The target is a hydrolase: MIYCFDIDGTICTLTFNSSYEKAQPFPEMLKKINSLYDEGHRIIFFTARGCTSGIDHTDLTLRQLEEWGVKYHELIMNRKPHYDLLVDDKAINVEDFKRATGLK

The starting antibody Fv, with its heavy (HC) and light (LC) chains each numbered sequentially, is: VH: QVQLQQPGAELVKPGASVKLSCKASGYTFTNKAINWVKQRPGQGLEWIGNITSQTDIEHYNEKFKNKATLTVDTSSSTAYMQLSSLTSDDSAVYYCANISLDSAYWGQGTLVTVSA VL: DIVMTQAAPSVPVTPGESVSISCRSSKSLVMSNSIYYLYWFLQRPGQSPQLLIYRASKRDSGVPDRFSGSGSGTAFTLRISRVEAEDVGVYYCLQKLQGPATFGAGTKLELK

A model of the two together, with the target as the first chain:
Amino acid sequence: MIYCFDIDGTICTLTFNSSYEKAQPFPEMLKKINSLYDEGHRIIFFTARGCTSGIDHTDLTLRQLEEWGVKYHELIMNRKPHYDLLVDDKAINVEDFKRATGLK
Amino acid sequence: QVQLQQPGAELVKPGASVKLSCKASGYTFTNKAINWVKQRPGQGLEWIGNITSQTDIEHYNEKFKNKATLTVDTSSSTAYMQLSSLTSDDSAVYYCANISLDSAYWGQGTLVTVSA
Amino acid sequence: DIVMTQAAPSVPVTPGESVSISCRSSKSLVMSNSIYYLYWFLQRPGQSPQLLIYRASKRDSGVPDRFSGSGSGTAFTLRISRVEAEDVGVYYCLQKLQGPATFGAGTKLELK
Repeated sequence: MIYCFDIDGTICTLTFNSSYEKAQPFPEMLKKINSLYDEGHRIIFFTARGCTSGIDHTDLTLRQLEEWGVKYHELIMNRKPHYDLLVDDKAINVEDFKRATGLK
Repeated sequence: QVQLQQPGAELVKPGASVKLSCKASGYTFTNKAINWVKQRPGQGLEWIGNITSQTDIEHYNEKFKNKATLTVDTSSSTAYMQLSSLTSDDSAVYYCANISLDSAYWGQGTLVTVSA
Repeated sequence: DIVMTQAAPSVPVTPGESVSISCRSSKSLVMSNSIYYLYWFLQRPGQSPQLLIYRASKRDSGVPDRFSGSGSGTAFTLRISRVEAEDVGVYYCLQKLQGPATFGAGTKLELK
């Protein structure tokens, strides 16, 4: 399968005032993503970082993904709109994903 | 300044194990991955694996998966690599390195000599 | 695994000459936003490797401007203008796009 994950609130903590450098990773989620990668699934990260401010957070985000140790095929920056709610036929909430995959 | 400190040499016997240390200073250890690299005398560089202290996630080159074990001790800002079942093929300099998107820092290397 | 090929094992030069060192990857090294996971290191005799170039073309702090990196896709070049005696050593390319990270075999720069 092809999995598309958000970053903030999904694989790491939300931050105050877009201080993304302070985000703390969720190790069990990252280990699950790495397991999916090792099983042959394609992993995409799709983030809205900087969409409202216009600030490019690409370098920070790439450093964090490397330092957190997550495996992925693609990072999509600067193309995701800000929204309050996503309605889509191919979406799952983070809490439902955790429940379906045995994460706490 | 960022520094990675490694012991200069280890002399070990075939069949034994050795645990190499890499002590970090001058940066926040918990936010950095430590890579390990092998270099046989007169030969090139070969990546062994890395470990991320923030998540305890380990990555290995398949060639070294049954040879090397990577760990970290965050309280001492020290990364470790244990090499097991040593043979003469394991005689090399072993470097630790932090290699990030826009920087790289290397330890001075530990010469491991496996001698009967 | 991504194979990194440095076709020339050694390059003899005269001080003051310019030289280019090539590195090819078996797969494109570009990530999103045109960022290349390609590094160049210099290992001087008896020393640890030293970073010269990151992202294929960015010089590390303190590296002289006579060093420049270029290339895209699968083909990369390190150029050294006005070679000096201190530039002697072995030059390695490294990719970190995909695990395992892999080095080229190295290109030794020797003074004639």

All structures and outcomes here come from computational prediction, and none has been measured in a laboratory.

The first variant carries HC A33P, in CDR-H1, where alanine has no consistent contact with the target. Predicted affinity rises. HC Pro33 rests against target Glu67, so the ring probably fills a small gap beside that helix and may also stiffen the loop. This variant becomes the parent, the best design so far, on which further swaps are made.

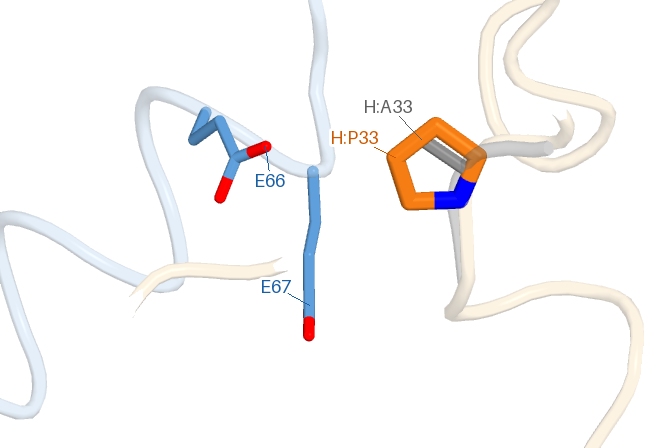
HC A33P near target Glu66 and Glu67, with the old side chain gray, the new one orange and target residues blue. Each close-up shows one of several predicted models, with close polar atoms joined by dashes; only those that persist from model to model count as bonds in the text.

HC T55Y and D56S alter CDR-H2. HC Thr55 lies against target Pro25, Pro27 and Trp68 and hydrogen-bonds to the Trp68 backbone, while HC Asp56 only grazes target Lys31. Predicted binding is weaker, and the parent stays. The tyrosine loses the hydrogen bond and the Pro27 contact, and the serine makes no lasting contact. The ring may be too large to place its hydroxyl where threonine does, though either swap could contribute.

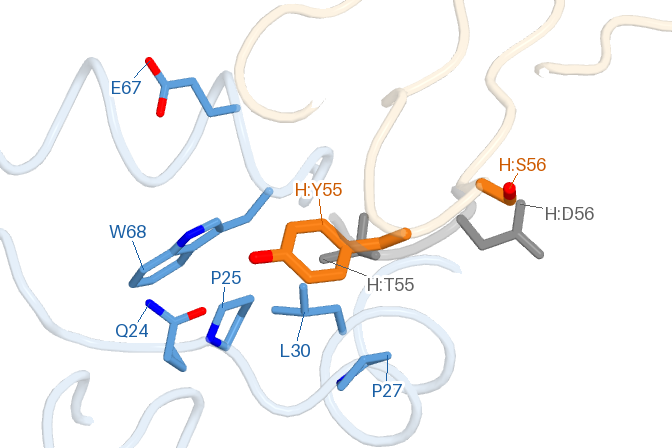
HC T55Y and D56S with target Pro25, Pro27 and Trp68.

HC I57G removes a CDR-H2 side chain that sits against target Lys31 and Gly69. Predicted affinity falls sharply, and the variant is dropped. The complex can no longer be modelled with confidence, which suggests that the isoleucine's hydrophobic bulk helps seat the loop.

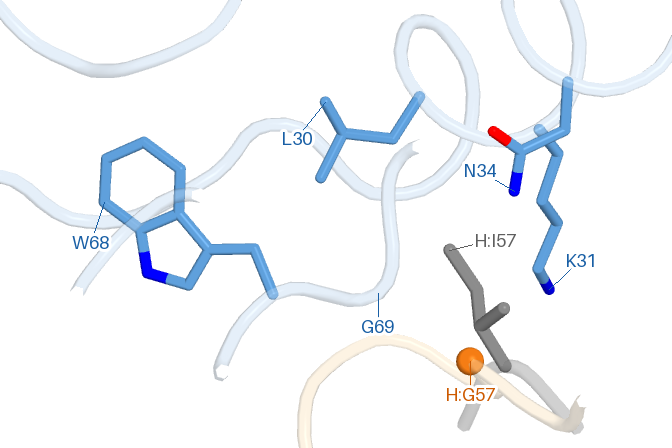
HC I57G, overlaid on the parent's pose, near target Leu30, Lys31 and Gly69.

Another variant combines HC D102A with LC Y37Q and Q98V. HC Asp102, in CDR-H3, forms a salt bridge with target Arg63. LC Tyr37 brushes target Leu62 and Tyr72, and LC Gln98 brushes the target's own Tyr37. The result is expected to be a much weaker binder and is not kept. The salt bridge is gone, and both new LC residues make only faint contacts. The missing charge pair is a plausible cause, but the three swaps cannot be separated.

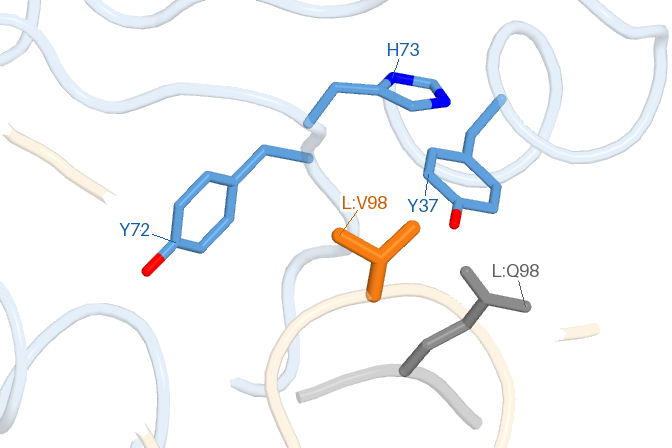
LC Q98V near target Tyr37, Tyr72 and His73.

HC I57A and D102W together replace the isoleucine on target Lys31 and Gly69 and the aspartate paired with target Arg63. Predicted binding is far weaker, so the parent stands. No reliable pose emerges. Shrinking the isoleucine and removing the negative charge each echo an earlier loss, and either or both may be responsible.

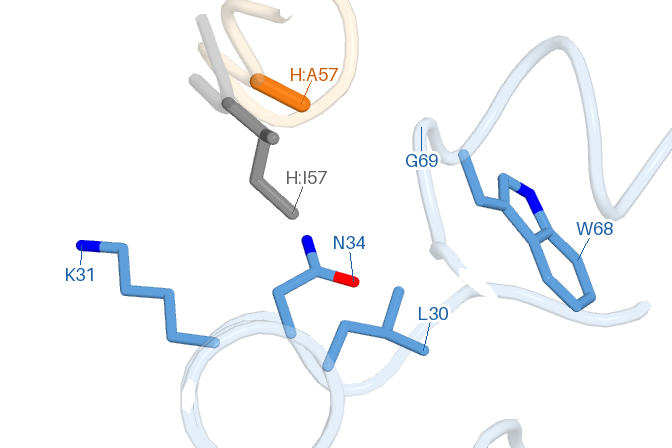
HC I57A near target Leu30, Lys31 and Gly69.

HC T55I changes only the threonine that touches target Pro25, Pro27 and Trp68 and bonds to the Trp68 backbone. Predicted affinity falls steeply, and threonine is retained. Isoleucine still meets both prolines but loses Trp68, and HC Lys32 and Thr52 lose their polar links to target Glu67. Both replacements at this position forfeit the backbone hydrogen bond, suggesting a need for a hydroxyl on a short side chain.

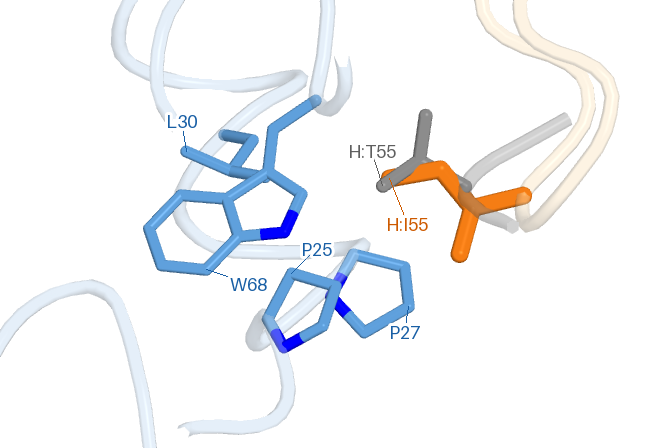
HC T55I with target Pro25, Pro27 and Trp68.

HC N31S and Q54K replace an asparagine that skims target Glu67 and a glutamine that, in the parent, rests on target Pro25. This variant is expected to be a stronger binder and becomes the parent. The serine remains peripheral, whereas the lysine keeps Pro25, hydrogen-bonds to target Gln24 and lies along Glu67. A long, positive side chain plausibly suits this acidic neighborhood, although it is not tested alone. The gain comes even as HC Lys32, Pro33 and Thr52 lose interactions with Glu67.

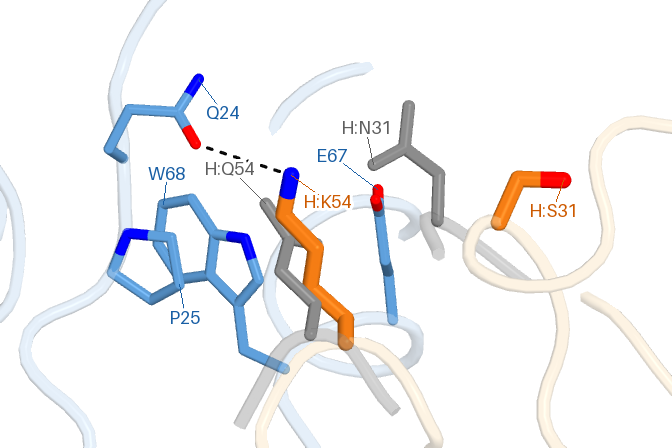
HC Q54K and N31S with target Gln24, Pro25 and Glu67.

LC V30Q, M31V and I35V all lie in CDR-L1. LC Val30 grazes target Glu74, LC Met31 lies against target Tyr72 and Glu74, and LC Ile35 has no stable contact in this parent. Predicted affinity falls, and the swaps are discarded. The glutamine makes no steady contact, but both new valines reach target Leu62, and LC Val31 keeps Tyr72 and forms a backbone hydrogen bond with target Leu75. Apart from the lost Glu74 contact, little here explains the decline.

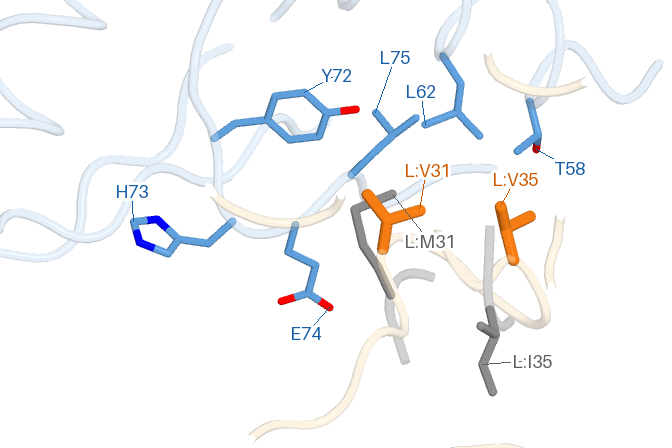
LC M31V and I35V with target Leu62, Tyr72, Glu74 and Leu75.

LC M31V is then made alone, shortening the side chain that spans target Tyr72 and Glu74. Predicted binding is weaker, and methionine stays. The valine loses both contacts and only brushes target Leu75. In this parent, the methionine's reach appears to be useful.

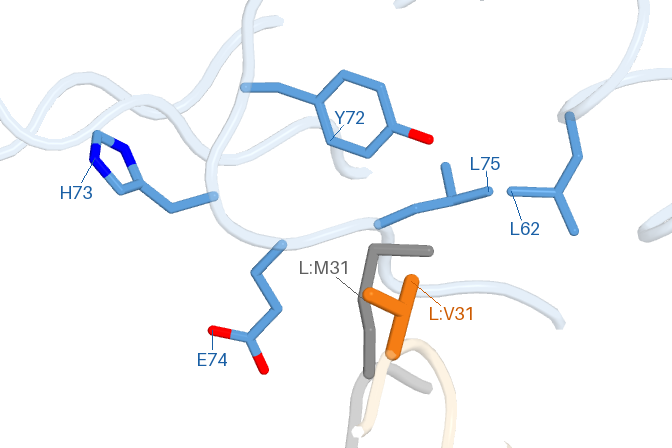
LC M31V near target Tyr72, Glu74 and Leu75.

HC S31G and D56E affect residues in marginal contact with target Glu67 and Lys31, respectively. Predicted affinity is essentially unchanged, so the parent remains. The glycine still skims Glu67, the glutamate finds no regular partner, and nearby HC residues trade some contacts for others. Both positions seem to lie at the tolerant edge of the interface.

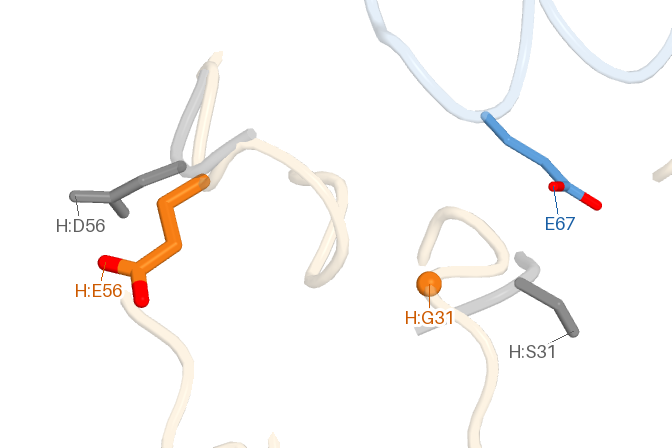
HC S31G and D56E, shown with target Glu67.

HC K54Y and S100T are combined with LC M31V. The lysine engages target Gln24, Pro25 and Glu67, the serine lightly touches target Glu66, and the methionine covers target Tyr72 and Glu74. This variant is expected to be a much weaker binder and is set aside. The tyrosine keeps Gln24 and Pro25 but exchanges Glu67 for target Trp68. The threonine remains marginal, and the valine meets target Leu62 and Tyr72. LC M31V is already unfavorable in this parent, and removing the positive charge near Glu67 may add to the cost.

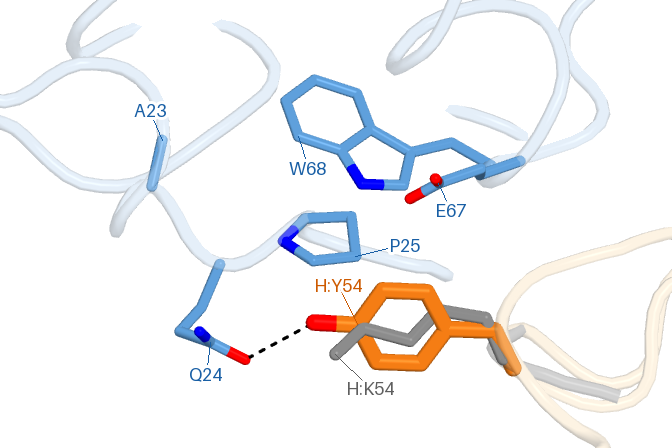
HC K54Y with target Gln24, Pro25, Glu67 and Trp68.

HC S100T is next joined by LC L97A and G99F in CDR-L3. The three original residues only graze the target, at Glu66, Tyr72 and Tyr37, respectively. Predicted affinity rises, and this variant becomes the parent. LC Phe99 lies against target Lys71 and hydrogen-bonds through its backbone to target Tyr37, while LC Ala97 stays peripheral. HC Thr100 now presses on Glu66, and backbone hydrogen bonds form from HC Leu101 to Glu66 and from LC Met31 to target Leu75. Filling unused space with the aromatic ring and the extra methyl group is a likely explanation, though no single swap can be credited.

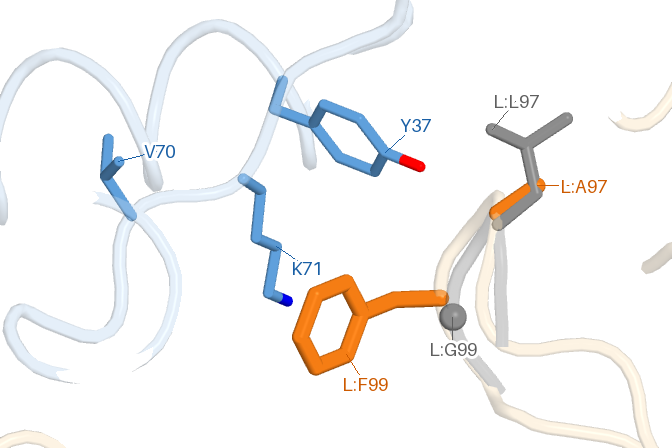
LC G99F and L97A with target Tyr37, Val70 and Lys71.

HC T100Y and LC Q98S replace the threonine on target Glu66 and a glutamine in slight contact with target Tyr37 and His73. Predicted binding is much weaker, and neither swap is kept. Yet the new tyrosine touches target Arg63 and Glu66 and bonds to the Arg63 backbone, and the serine bonds to target Tyr37. Elsewhere, HC Thr52 loses target Trp68 and HC Leu101 loses target Asp59. The large ring may displace its neighbors, but the contacts do not account for so large a drop.

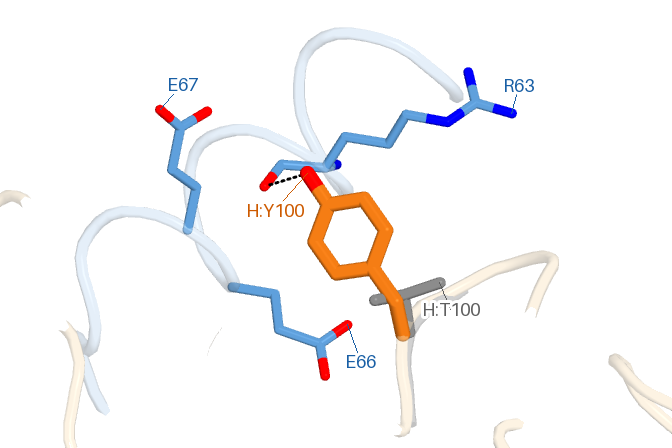
HC T100Y with target Arg63, Glu66 and Glu67.

HC D56E and I99L are conservative swaps at residues that just reach target Lys31 and Glu66, respectively. Predicted affinity holds level, and the parent is unchanged. Neither new side chain engages the target firmly. HC Lys54 gains a salt bridge with target Glu67 while a few contacts disappear elsewhere, so the shifts may cancel.

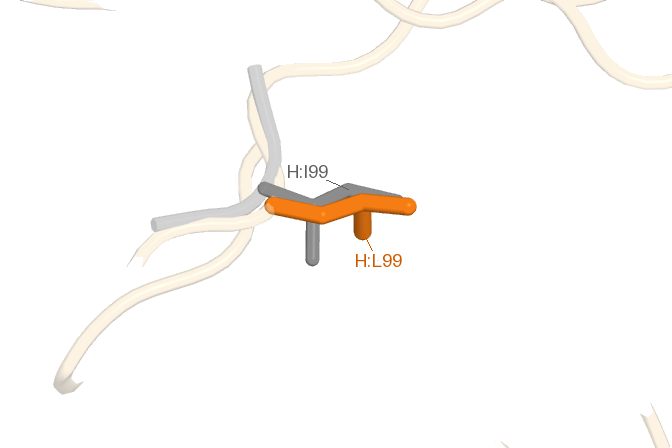
HC I99L, with no target residue close enough to be drawn.

HC T52S is paired with LC M31V. The threonine rests on target Trp68 and Gly69, and the methionine now touches target Tyr72 and His73 as well as bonding backbone to backbone with target Leu75. Predicted binding is stronger, and both swaps pass into the new parent. The serine hydrogen-bonds to the backbone of target Glu67, and HC Pro33 regains contact with that residue. The valine keeps Tyr72 and the Leu75 bond, unlike when it was tried alone. The smaller serine may let CDR-H2 settle closer, and the valine's effect seems to depend on its surroundings, but their shares are unresolved.

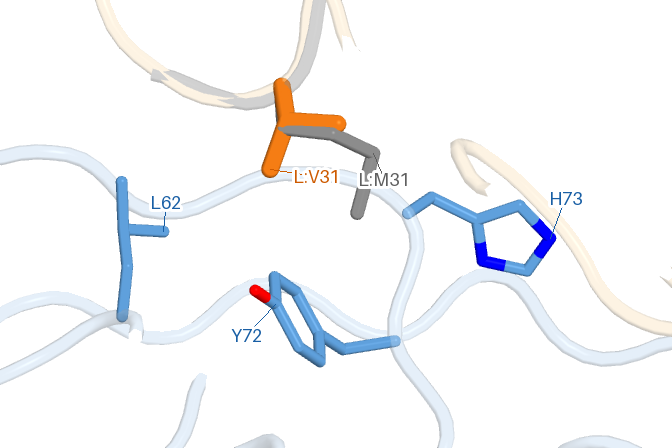
LC M31V with target Leu62, Tyr72 and His73.

HC L101G removes a CDR-H3 side chain that lies across target Asp59, Leu62 and Arg63, at a position whose backbone bonds to target Glu66. Predicted affinity stays about the same, and leucine is retained. Glycine loses the side-chain contacts but preserves the hydrogen bond. The backbone may therefore matter more here than the leucine's packing on a largely charged surface.

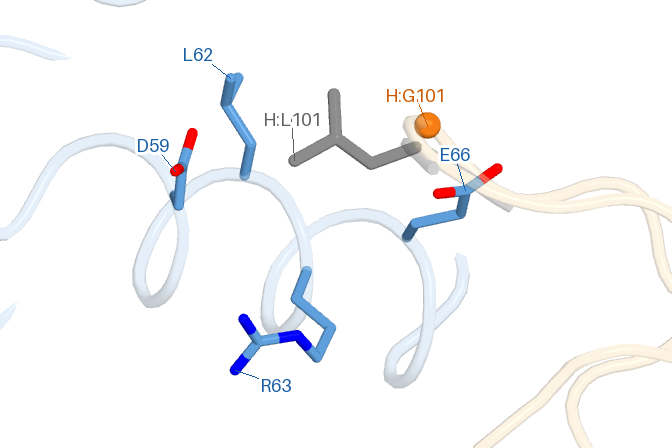
HC L101G with target Asp59, Leu62, Arg63 and Glu66.

HC P33D and I99L replace the proline against target Glu66 and Glu67 and the isoleucine that grazes Glu66. The variant is expected to be a weaker binder, and the parent stays. The aspartate gives up the proline's packing and puts a negative charge beside Glu66, while the leucine remains marginal. Because I99L also appears in a neutral variant, repulsion and lost packing at HC position 33 are the likelier cause.

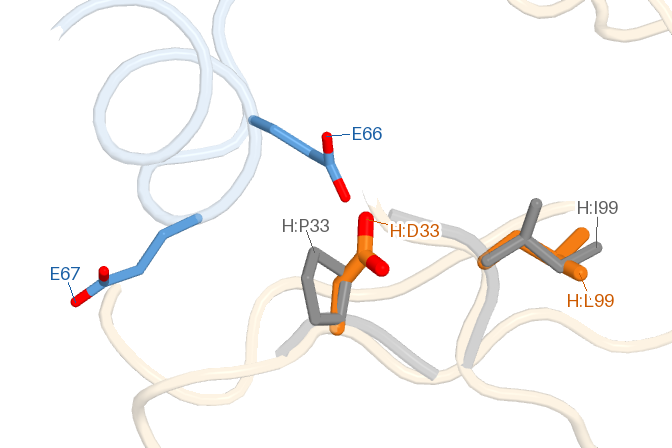
HC P33D and I99L with target Glu66 and Glu67.

The best design overall carries HC N31S, A33P, T52S, Q54K and S100T with LC M31V, L97A and G99F. Its interface is modelled confidently, and its predicted binding is far stronger than that of the starting antibody.

Its sequence is: VH: QVQLQQPGAELVKPGASVKLSCKASGYTFTSKPINWVKQRPGQGLEWIGNISSKTDIEHYNEKFKNKATLTVDTSSSTAYMQLSSLTSDDSAVYYCANITLDSAYWGQGTLVTVSA VL: DIVMTQAAPSVPVTPGESVSISCRSSKSLVVSNSIYYLYWFLQRPGQSPQLLIYRASKRDSGVPDRFSGSGSGTAFTLRISRVEAEDVGVYYCLQKAQFPATFGAGTKLELK

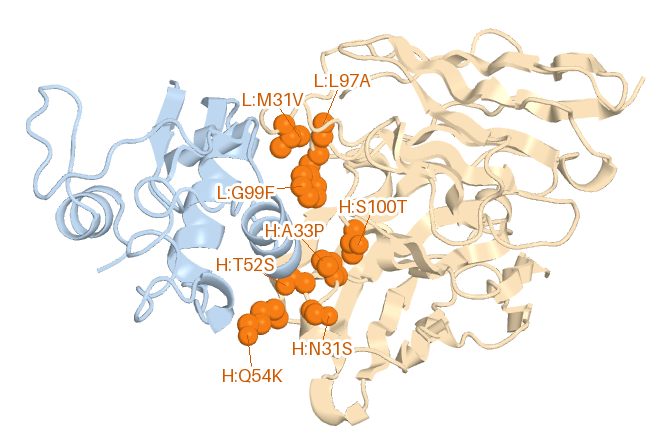
The whole final complex, with the target pale blue, the binder pale orange and side chains that differ from the start as orange spheres.

Against this target, the predictions favor a binder that complements the charged helix running from Asp59 to Trp68. The best design pairs LC Arg55 with target Asp59, HC Asp102 with target Arg63 and LC Lys96 with target Glu66, although none of these pairs is tested in isolation. Beside target Glu66 and Glu67, compact, uncharged residues are preferred, such as HC Pro33 and Thr100, with the longer, positive HC Lys54 reaching in.

The clearest needs are in CDR-H2: a small hydroxyl side chain at HC position 55 for the target Trp68 backbone, and hydrophobic bulk at HC position 57 against target Leu30 and Lys31. HC Ser52 and His59 add hydrogen bonds to the backbone of target Glu67 and Gly69. On the light chain, the favored design places aromatic Phe99 against target Lys71 and uses a hydrophobic residue at position 31, whose best size seems to depend on context, to cover target Tyr72 while its backbone bonds to target Leu75.

The predictions argue against shrinking HC Ile57 or replacing HC Thr55 with a larger residue. Less directly, they disfavor an acid at HC position 33, tyrosine at HC positions 54 and 100, and loss of the charge on HC Asp102. HC positions 31, 56 and 99 appear to tolerate modest swaps, and the side chain at HC position 101 appears dispensable when its backbone bond to target Glu66 is kept.